# Variants of a minibinder against a Ferrovibrio PAS domain-containing protein

The target is a PAS domain-containing protein from Ferrovibrio.

Target sequence: MTRKTGTTGERAMLEGASGEGELLVEIEGPRHPGAVALYRLWQKLKPAGDGLPLRDDLGFERLTELGIVSNCFVIEPLDGGRDWRYRLLGTAITWLFGGDATNIPFSQHFMPEEAELCIRLSNRVAQSRKPVFLFGRFQPGDFSGTLETMSLPVLGRDGETVWLIGASFPVETKP

Starting binder sequence: LREAVEELIERFRRDPSNLQSYIQEYSMYYRRWRRLVYRNGETEETREIKRLLDEIEALLKEEKRRLNQ

The predicted pose of the binder on its target:
């Protein structure tokens, strides 16, 4: 069964038939203070027009200074965008993915439907060169909790290949 | 994986403080279990892991209700 945002990633929302999937809804901008901080840094570094900031200008040291590095991720396209993989996956969010997925292609790490969705959304961000902001239900069962996540296009070291930098902020259920 | 979930249950029963940390750990093991079922199918081992996951889920829900009173 496929957990699609319709038949394409452009809709970015679909509740899975299994009832255990994540429901992802696109929102207009960041809400979580850490997401706002990363987005503001990205905007500050972005050149005019369709230009993108360099991934290296949003490196580990800058993310640590913002206090959000453990919630951040960086992903790299593989095979022209037919697959993707994490090159940075913050320790505060590895549990969202069943463990550390760093350097594992999406197609090998995720269930097939999840990989397809993640690849399509990643390609949409890279091709459009526009951020995506997502909000959704995250945890299985009755544990009320939400996840804010976002992906921002950046340029890799070759100055041409579009990578993504982003962050995920689970809103934890009150004890 | 089975042993990890068993240890999670034991730890939670001994000290249920910091509920959110246990919920995160449960969620991580649940996702690993889903992949295991996808790769190996329904086996005695995957069924036993699911039973343990259901057990910790019930414990976590009970504690969440207690704290939200």
């Amino acid at each position: 069964m496929t957990r699609k945002t319709g038949t394409t990633g452009e809709r970015a929302m679909l509740e899975g038939a299994s009832g255990e999937g994540e429901l992802l809804v696109e929102i207009e901008g960041p809400r979580h203070p850490g997401a706002v901080a990363l987005y503001r840094l990205w905007q500050k570094l972005k050149p005019a027009g369709d230009g993108l900031p360099l991934r290296d200008d949003l490196g580990f040291e800058r993310l640590t200074e913002l206090g959000i590095v453990s919630n951040c991720f960086v992903i790299e396209p593989l095979d022209g965008g037919r697959d993707w993989r994490y090159r940075l996956l913050g320790t505060a969010i590895t549990w969202l993915f069943g463990g550390d997925a760093t350097n594992i292609p999406f197609s090998q790490h995720f269930m097939p439907e999840e990989a397809e969705l993640c690849i399509r959304l990643s390609n949409r961000v890279a091709q459009s060169r526009k951020p995506v902001f997502l909000f959704g239900r995250f945890q299985p069962g009755d544990f009320s909790g939400t996840l804010e996540t976002m992906s921002l296009p950046v340029l890799g070291r070759d100055g041409e290949t579009v990578w993504l930098i982003g962050a995920s902020f689970p809103v934890e259920t009150k004890p | 994986l089975r042993e990890a979930v068993e240890e999670l249950i034991e730890r939670f029963r001994r000290d249920p403080s910091n509920l959110q940390s246990y919920i995160q750990e449960y969620s991580m093991y649940y996702r690993r279990w889903r992949r295991l079922v996808y790769r190996n199918g329904e086996t005695e081992e995957t069924r036993e892991i699911k039973r343990l996951l259901d057990e910790i889920e019930a414990l976590l829900k009970e504690e969440k209700r207690r704290l939200n009173q």

All structures and outcomes here are computed predictions, and none has been measured in an experiment.

1. The predicted outcome of S27F and R31Y is better binding than in the starting design. Both mutations lie in binder helix 2. S27 touches only target W95, whereas F27 also reaches target F138, P140 and F143, a largely nonpolar patch. R31 forms a salt bridge with target E22 and a hydrogen bond to the target L96 backbone; Y31 instead rests against target G16, A17, F97 and G98. Neither mutation can take the credit alone. This variant becomes the template, the design on which further mutations are made.

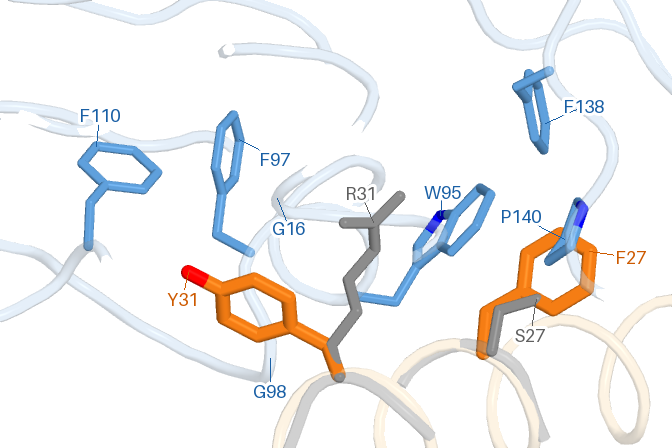
S27F and R31Y, with old side chains gray, new ones orange and target residues, including W95, F97, F138 and P140, blue. In every panel, a dashed line is a polar contact in that particular model; the text counts only contacts that most of the models share.

2. With I23A and Y30R, both in helix 2, the modelled affinity stays about where it was. Alanine still touches target F143, as isoleucine does. Y30 only grazes target S18 and E20, and R30 finds no lasting partner, so there may be little to lose at either position. The template is unchanged.

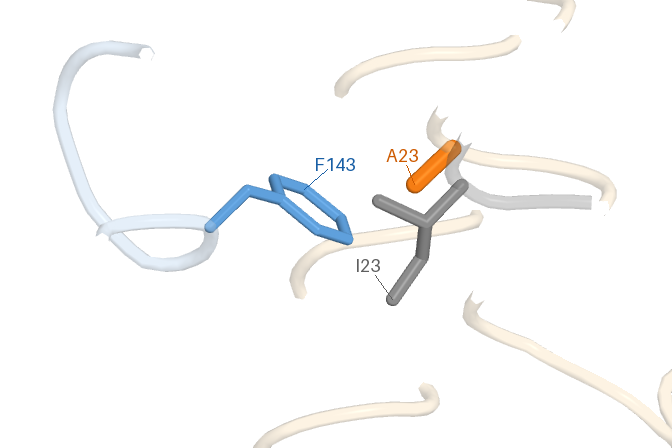
I23A beside target F143.

3. Given Y38E, the variant is expected to roughly equal the template. In helix 2, Y38 lies against target M111 and P112, while glutamate keeps only the M111 contact. The aromatic ring appears dispensable here, but the mutation offers no gain and is not kept.

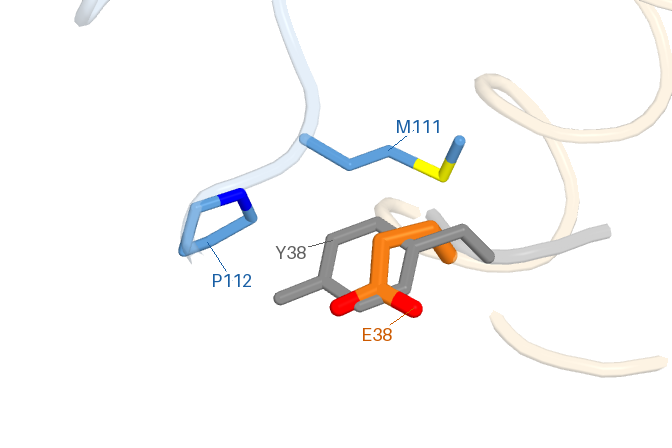
Y38E with target M111 and P112.

4. Y38K and N68R give a binder predicted to be far looser than the template. Y38 meets target M111 and P112, while N68, in helix 3, only brushes target P175. The variant cannot be placed reliably on the target, so its contacts offer no explanation. Added positive charge might be unfavorable, but either mutation could be responsible, and both are dropped.

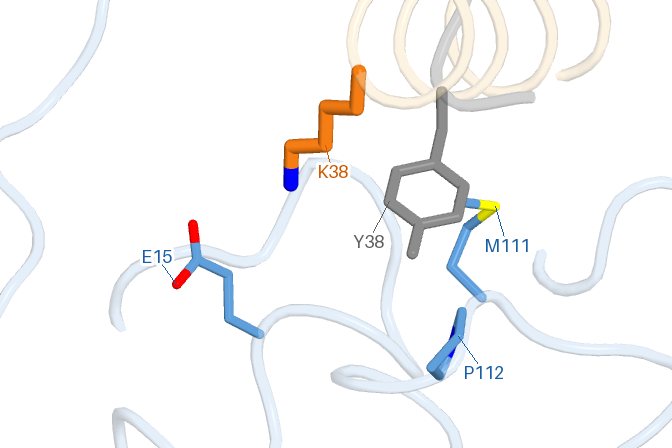
Y38K with target E15, M111 and P112.

5. The variant with Y38I and K64M is computed to be a much weaker binder than the template. Isoleucine replaces the ring beside target M111 and P112. In helix 3, K64 hydrogen-bonds to the backbone of target T173 and lies along target K174 and P175; a methionine side chain cannot donate that bond. Again there is no dependable model of the complex, so the cause stays uncertain and the template stands.

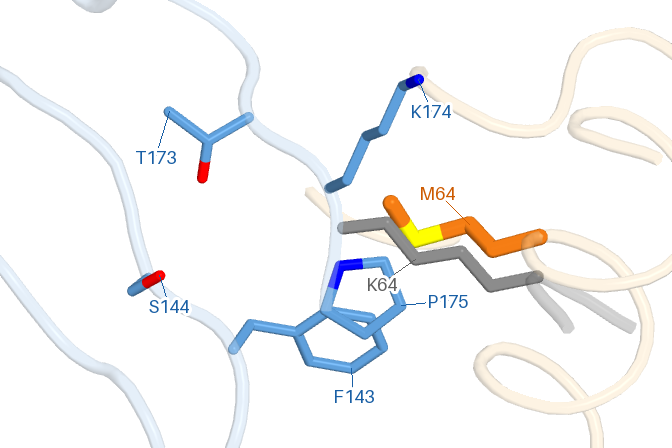
K64M with target F143, T173, K174 and P175.

6. Following R32Q and K64F, the target is predicted to be bound better than by the template. In helix 2, Q32 preserves arginine's hydrogen bond to the target G98 backbone without the charge. F64 gives up the bond to target T173 but stays against target K174 and P175. Aromatic rings often pack well against proline, which may help, although the two mutations are not separated here. Binder Q20 also gains a hydrogen bond to the target T173 backbone. This variant becomes the template.

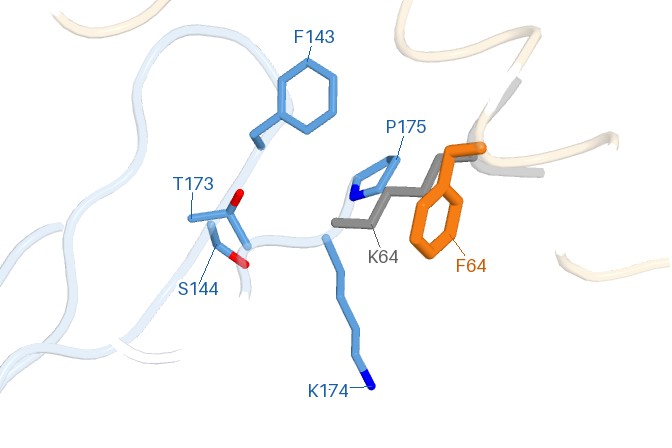
K64F with target F143, T173, K174 and P175.

7. The computed result of F27V and F64R is essentially no change in binding. V27 keeps target W95 and P140 but loses target F138, F143 and T173. R64 touches target F143 in place of K174 and P175, and the binder shifts its position. A level result can mean either two neutral mutations or opposing effects. The template is retained.

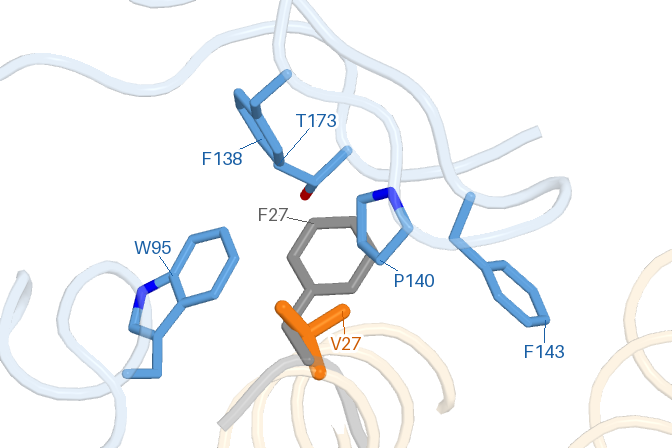
F27V with target W95, F138, P140, F143 and T173.

8. With K61L, the predicted affinity falls. In helix 3, K61 lies against target D142, F143 and P175 and forms a salt bridge with D142. Leucine keeps the nonpolar partners but loses D142 altogether. This single mutation suggests that lysine's charged tip supplies something that packing alone does not, and K61 stays.

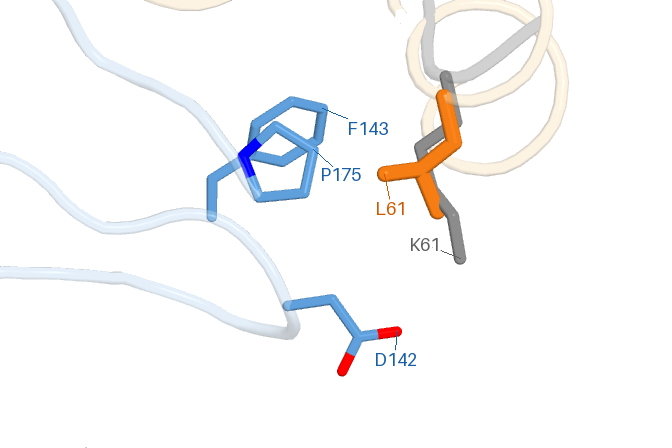
K61L with target D142, F143 and P175.

9. Given Y26F and Y31V, the variant is expected to bind about as well as the template. In helix 2, F26 keeps tyrosine's contact with target F143 and adds target P140. V31 retains target G98 but loses tyrosine's packing with target F110, M111 and E114, along with its hydrogen bonds. Gains elsewhere, including a bond from binder R35 to the target F97 backbone, may compensate. Neither mutation is carried forward.

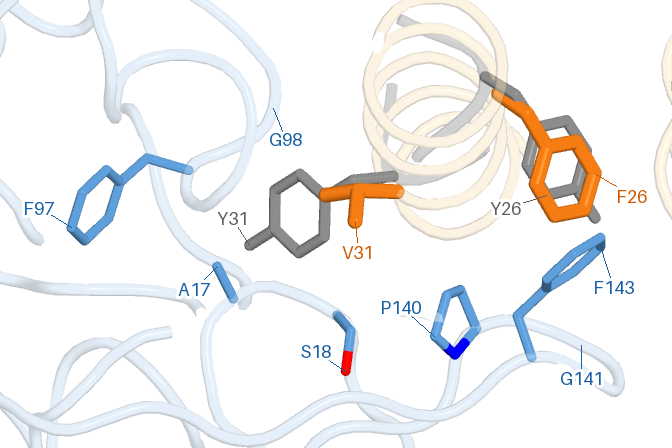
Y26F and Y31V with target residues including F97, G98, P140 and F143.

10. R34K and R51E leave the binder on par with the template in the prediction. In helix 2, R34 touches target M111 and forms a salt bridge with target E114, whereas K34 only skims target S18, G19 and M111. That salt bridge therefore seems to matter little. Position 51, in helix 3, has no persistent target contact with either side chain. The template is unchanged.

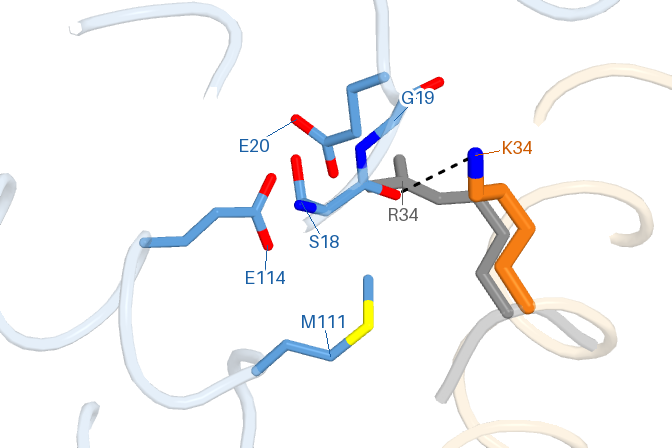
R34K with target S18, G19, E20, M111 and E114.

11. The F27S variant is predicted to be little different from the template, which keeps F27. Serine touches target W95 and P140 but loses the ring's contacts with target F138, F143 and T173, so these seem to bring little net benefit. This hints that R31Y drives the gain in variant 1, although the template has changed since then.

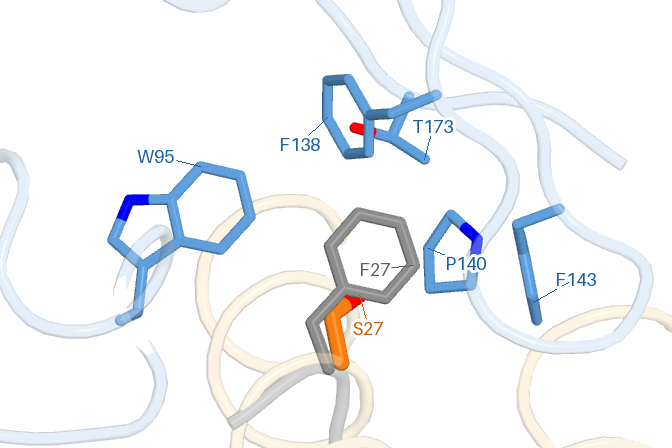
F27S with target W95, F138, P140, F143 and T173.

12. Following R34V and R35T, the target is expected to be bound far worse than by the template. Valine cannot form R34's salt bridge with target E114. Its helix 2 neighbor R35 hydrogen-bonds to both the backbone and side chain of target H109 and touches target M111, a reach that threonine probably lacks. Short, β-branched residues also tend to destabilize helices. No reliable bound arrangement emerges, so these explanations remain inferences. Both mutations are dropped.

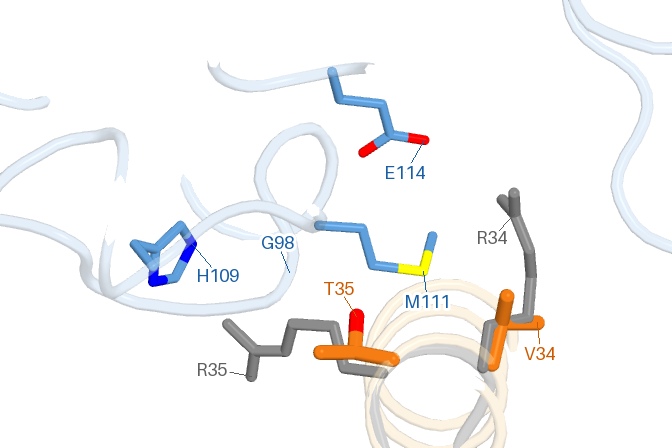
R34V and R35T laid onto the template's pose, with target G98, H109, M111 and E114.

13. The predicted outcome of Q24L and Q32N, both in helix 2, is a large loss of binding. L24 touches target W95 as glutamine does, and N32 keeps the hydrogen bond to the target G98 backbone, so the local contacts do not explain it. Elsewhere, binder M28 loses target G99, and binder R35 loses its packing and side-chain hydrogen bond with target H109. These indirect changes may contribute. The template stands.

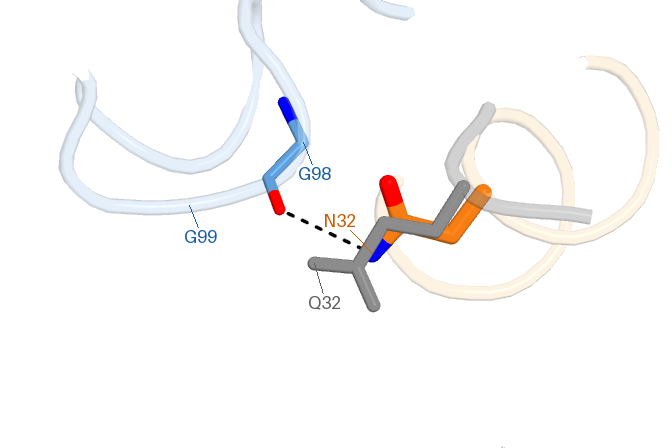
Q32N with target G98 and G99.

14. With Y38A and E57D, the modelled affinity falls. A38 loses target P112 and scarcely reaches target M111. In helix 3, E57 hydrogen-bonds to the backbone of target D142 despite their like charges; the shorter D57 loses the bond but stays near the negative charge. Either mutation could account for the decline, and neither is kept.

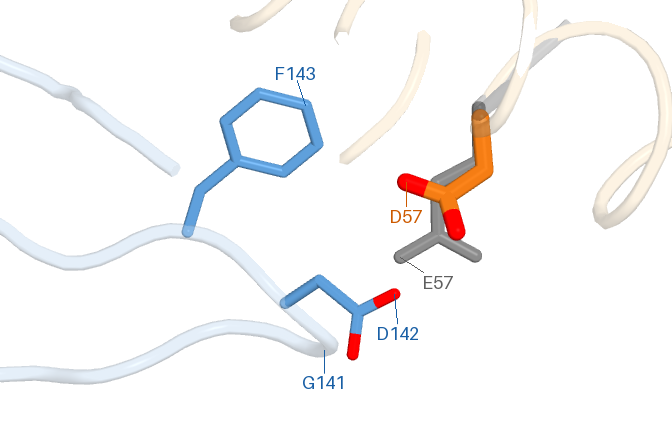
E57D with target G141, D142 and F143.

15. Given F27V alone, the variant is expected to surpass the template by a wide margin. Valine keeps target W95 and P140 and gives up target F138, F143 and T173. The binder shifts: its Y30 gains target P140, and its Y31 trades target E114 for L96 and P140. Since serine brings no gain, smaller size alone seems insufficient; a compact nonpolar group may let the helix settle more favorably. Variant 7 differs only by F64R, which therefore appears to cancel the benefit. F27V is kept.

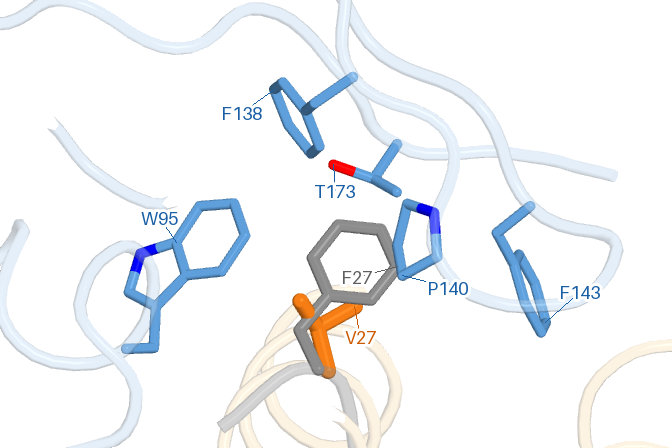
F27V with target W95, F138, P140, F143 and T173.

Variant 15 is the best design overall. It carries S27V, R31Y, R32Q and K64F relative to the start and is predicted to bind far better, with a confidently modelled interface.

Final sequence: LREAVEELIERFRRDPSNLQSYIQEYVMYYYQWRRLVYRNGETEETREIKRLLDEIEALLKEEFRRLNQ

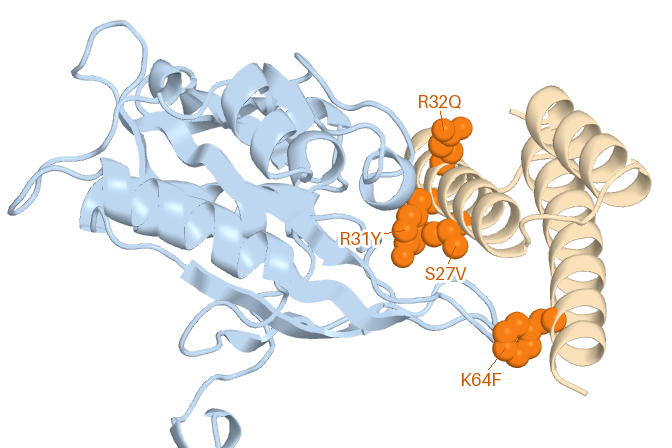
The final complex, with the target pale blue, the binder pale orange and side chains that differ from the start as orange spheres.

The predictions favor a binder whose helix 2 sets a compact nonpolar residue, V27, against target W95 and P140, with Y30 and Y31 packing nearby. Further along, the preferred design has long polar side chains: Q32 bonds to the target G98 backbone, and R35 to that of target F97 and G98. On helix 3, the predictions favor positively charged K61 beside target D142, and aromatic F64, rather than arginine, against target K174 and P175. Binder I23, Y26 and L60 help cover target F143.

The predictions argue against replacing K61 with leucine. Evidence from paired mutations also cautions against short β-branched residues at binder positions 34 and 35, Q24L with Q32N, Y38A with E57D, Y38K with N68R, and Y38I with K64M. Bulk added just to reach more of the target is not favored either: at binder position 27, phenylalanine reaches further than valine, yet valine gives the stronger predicted binding.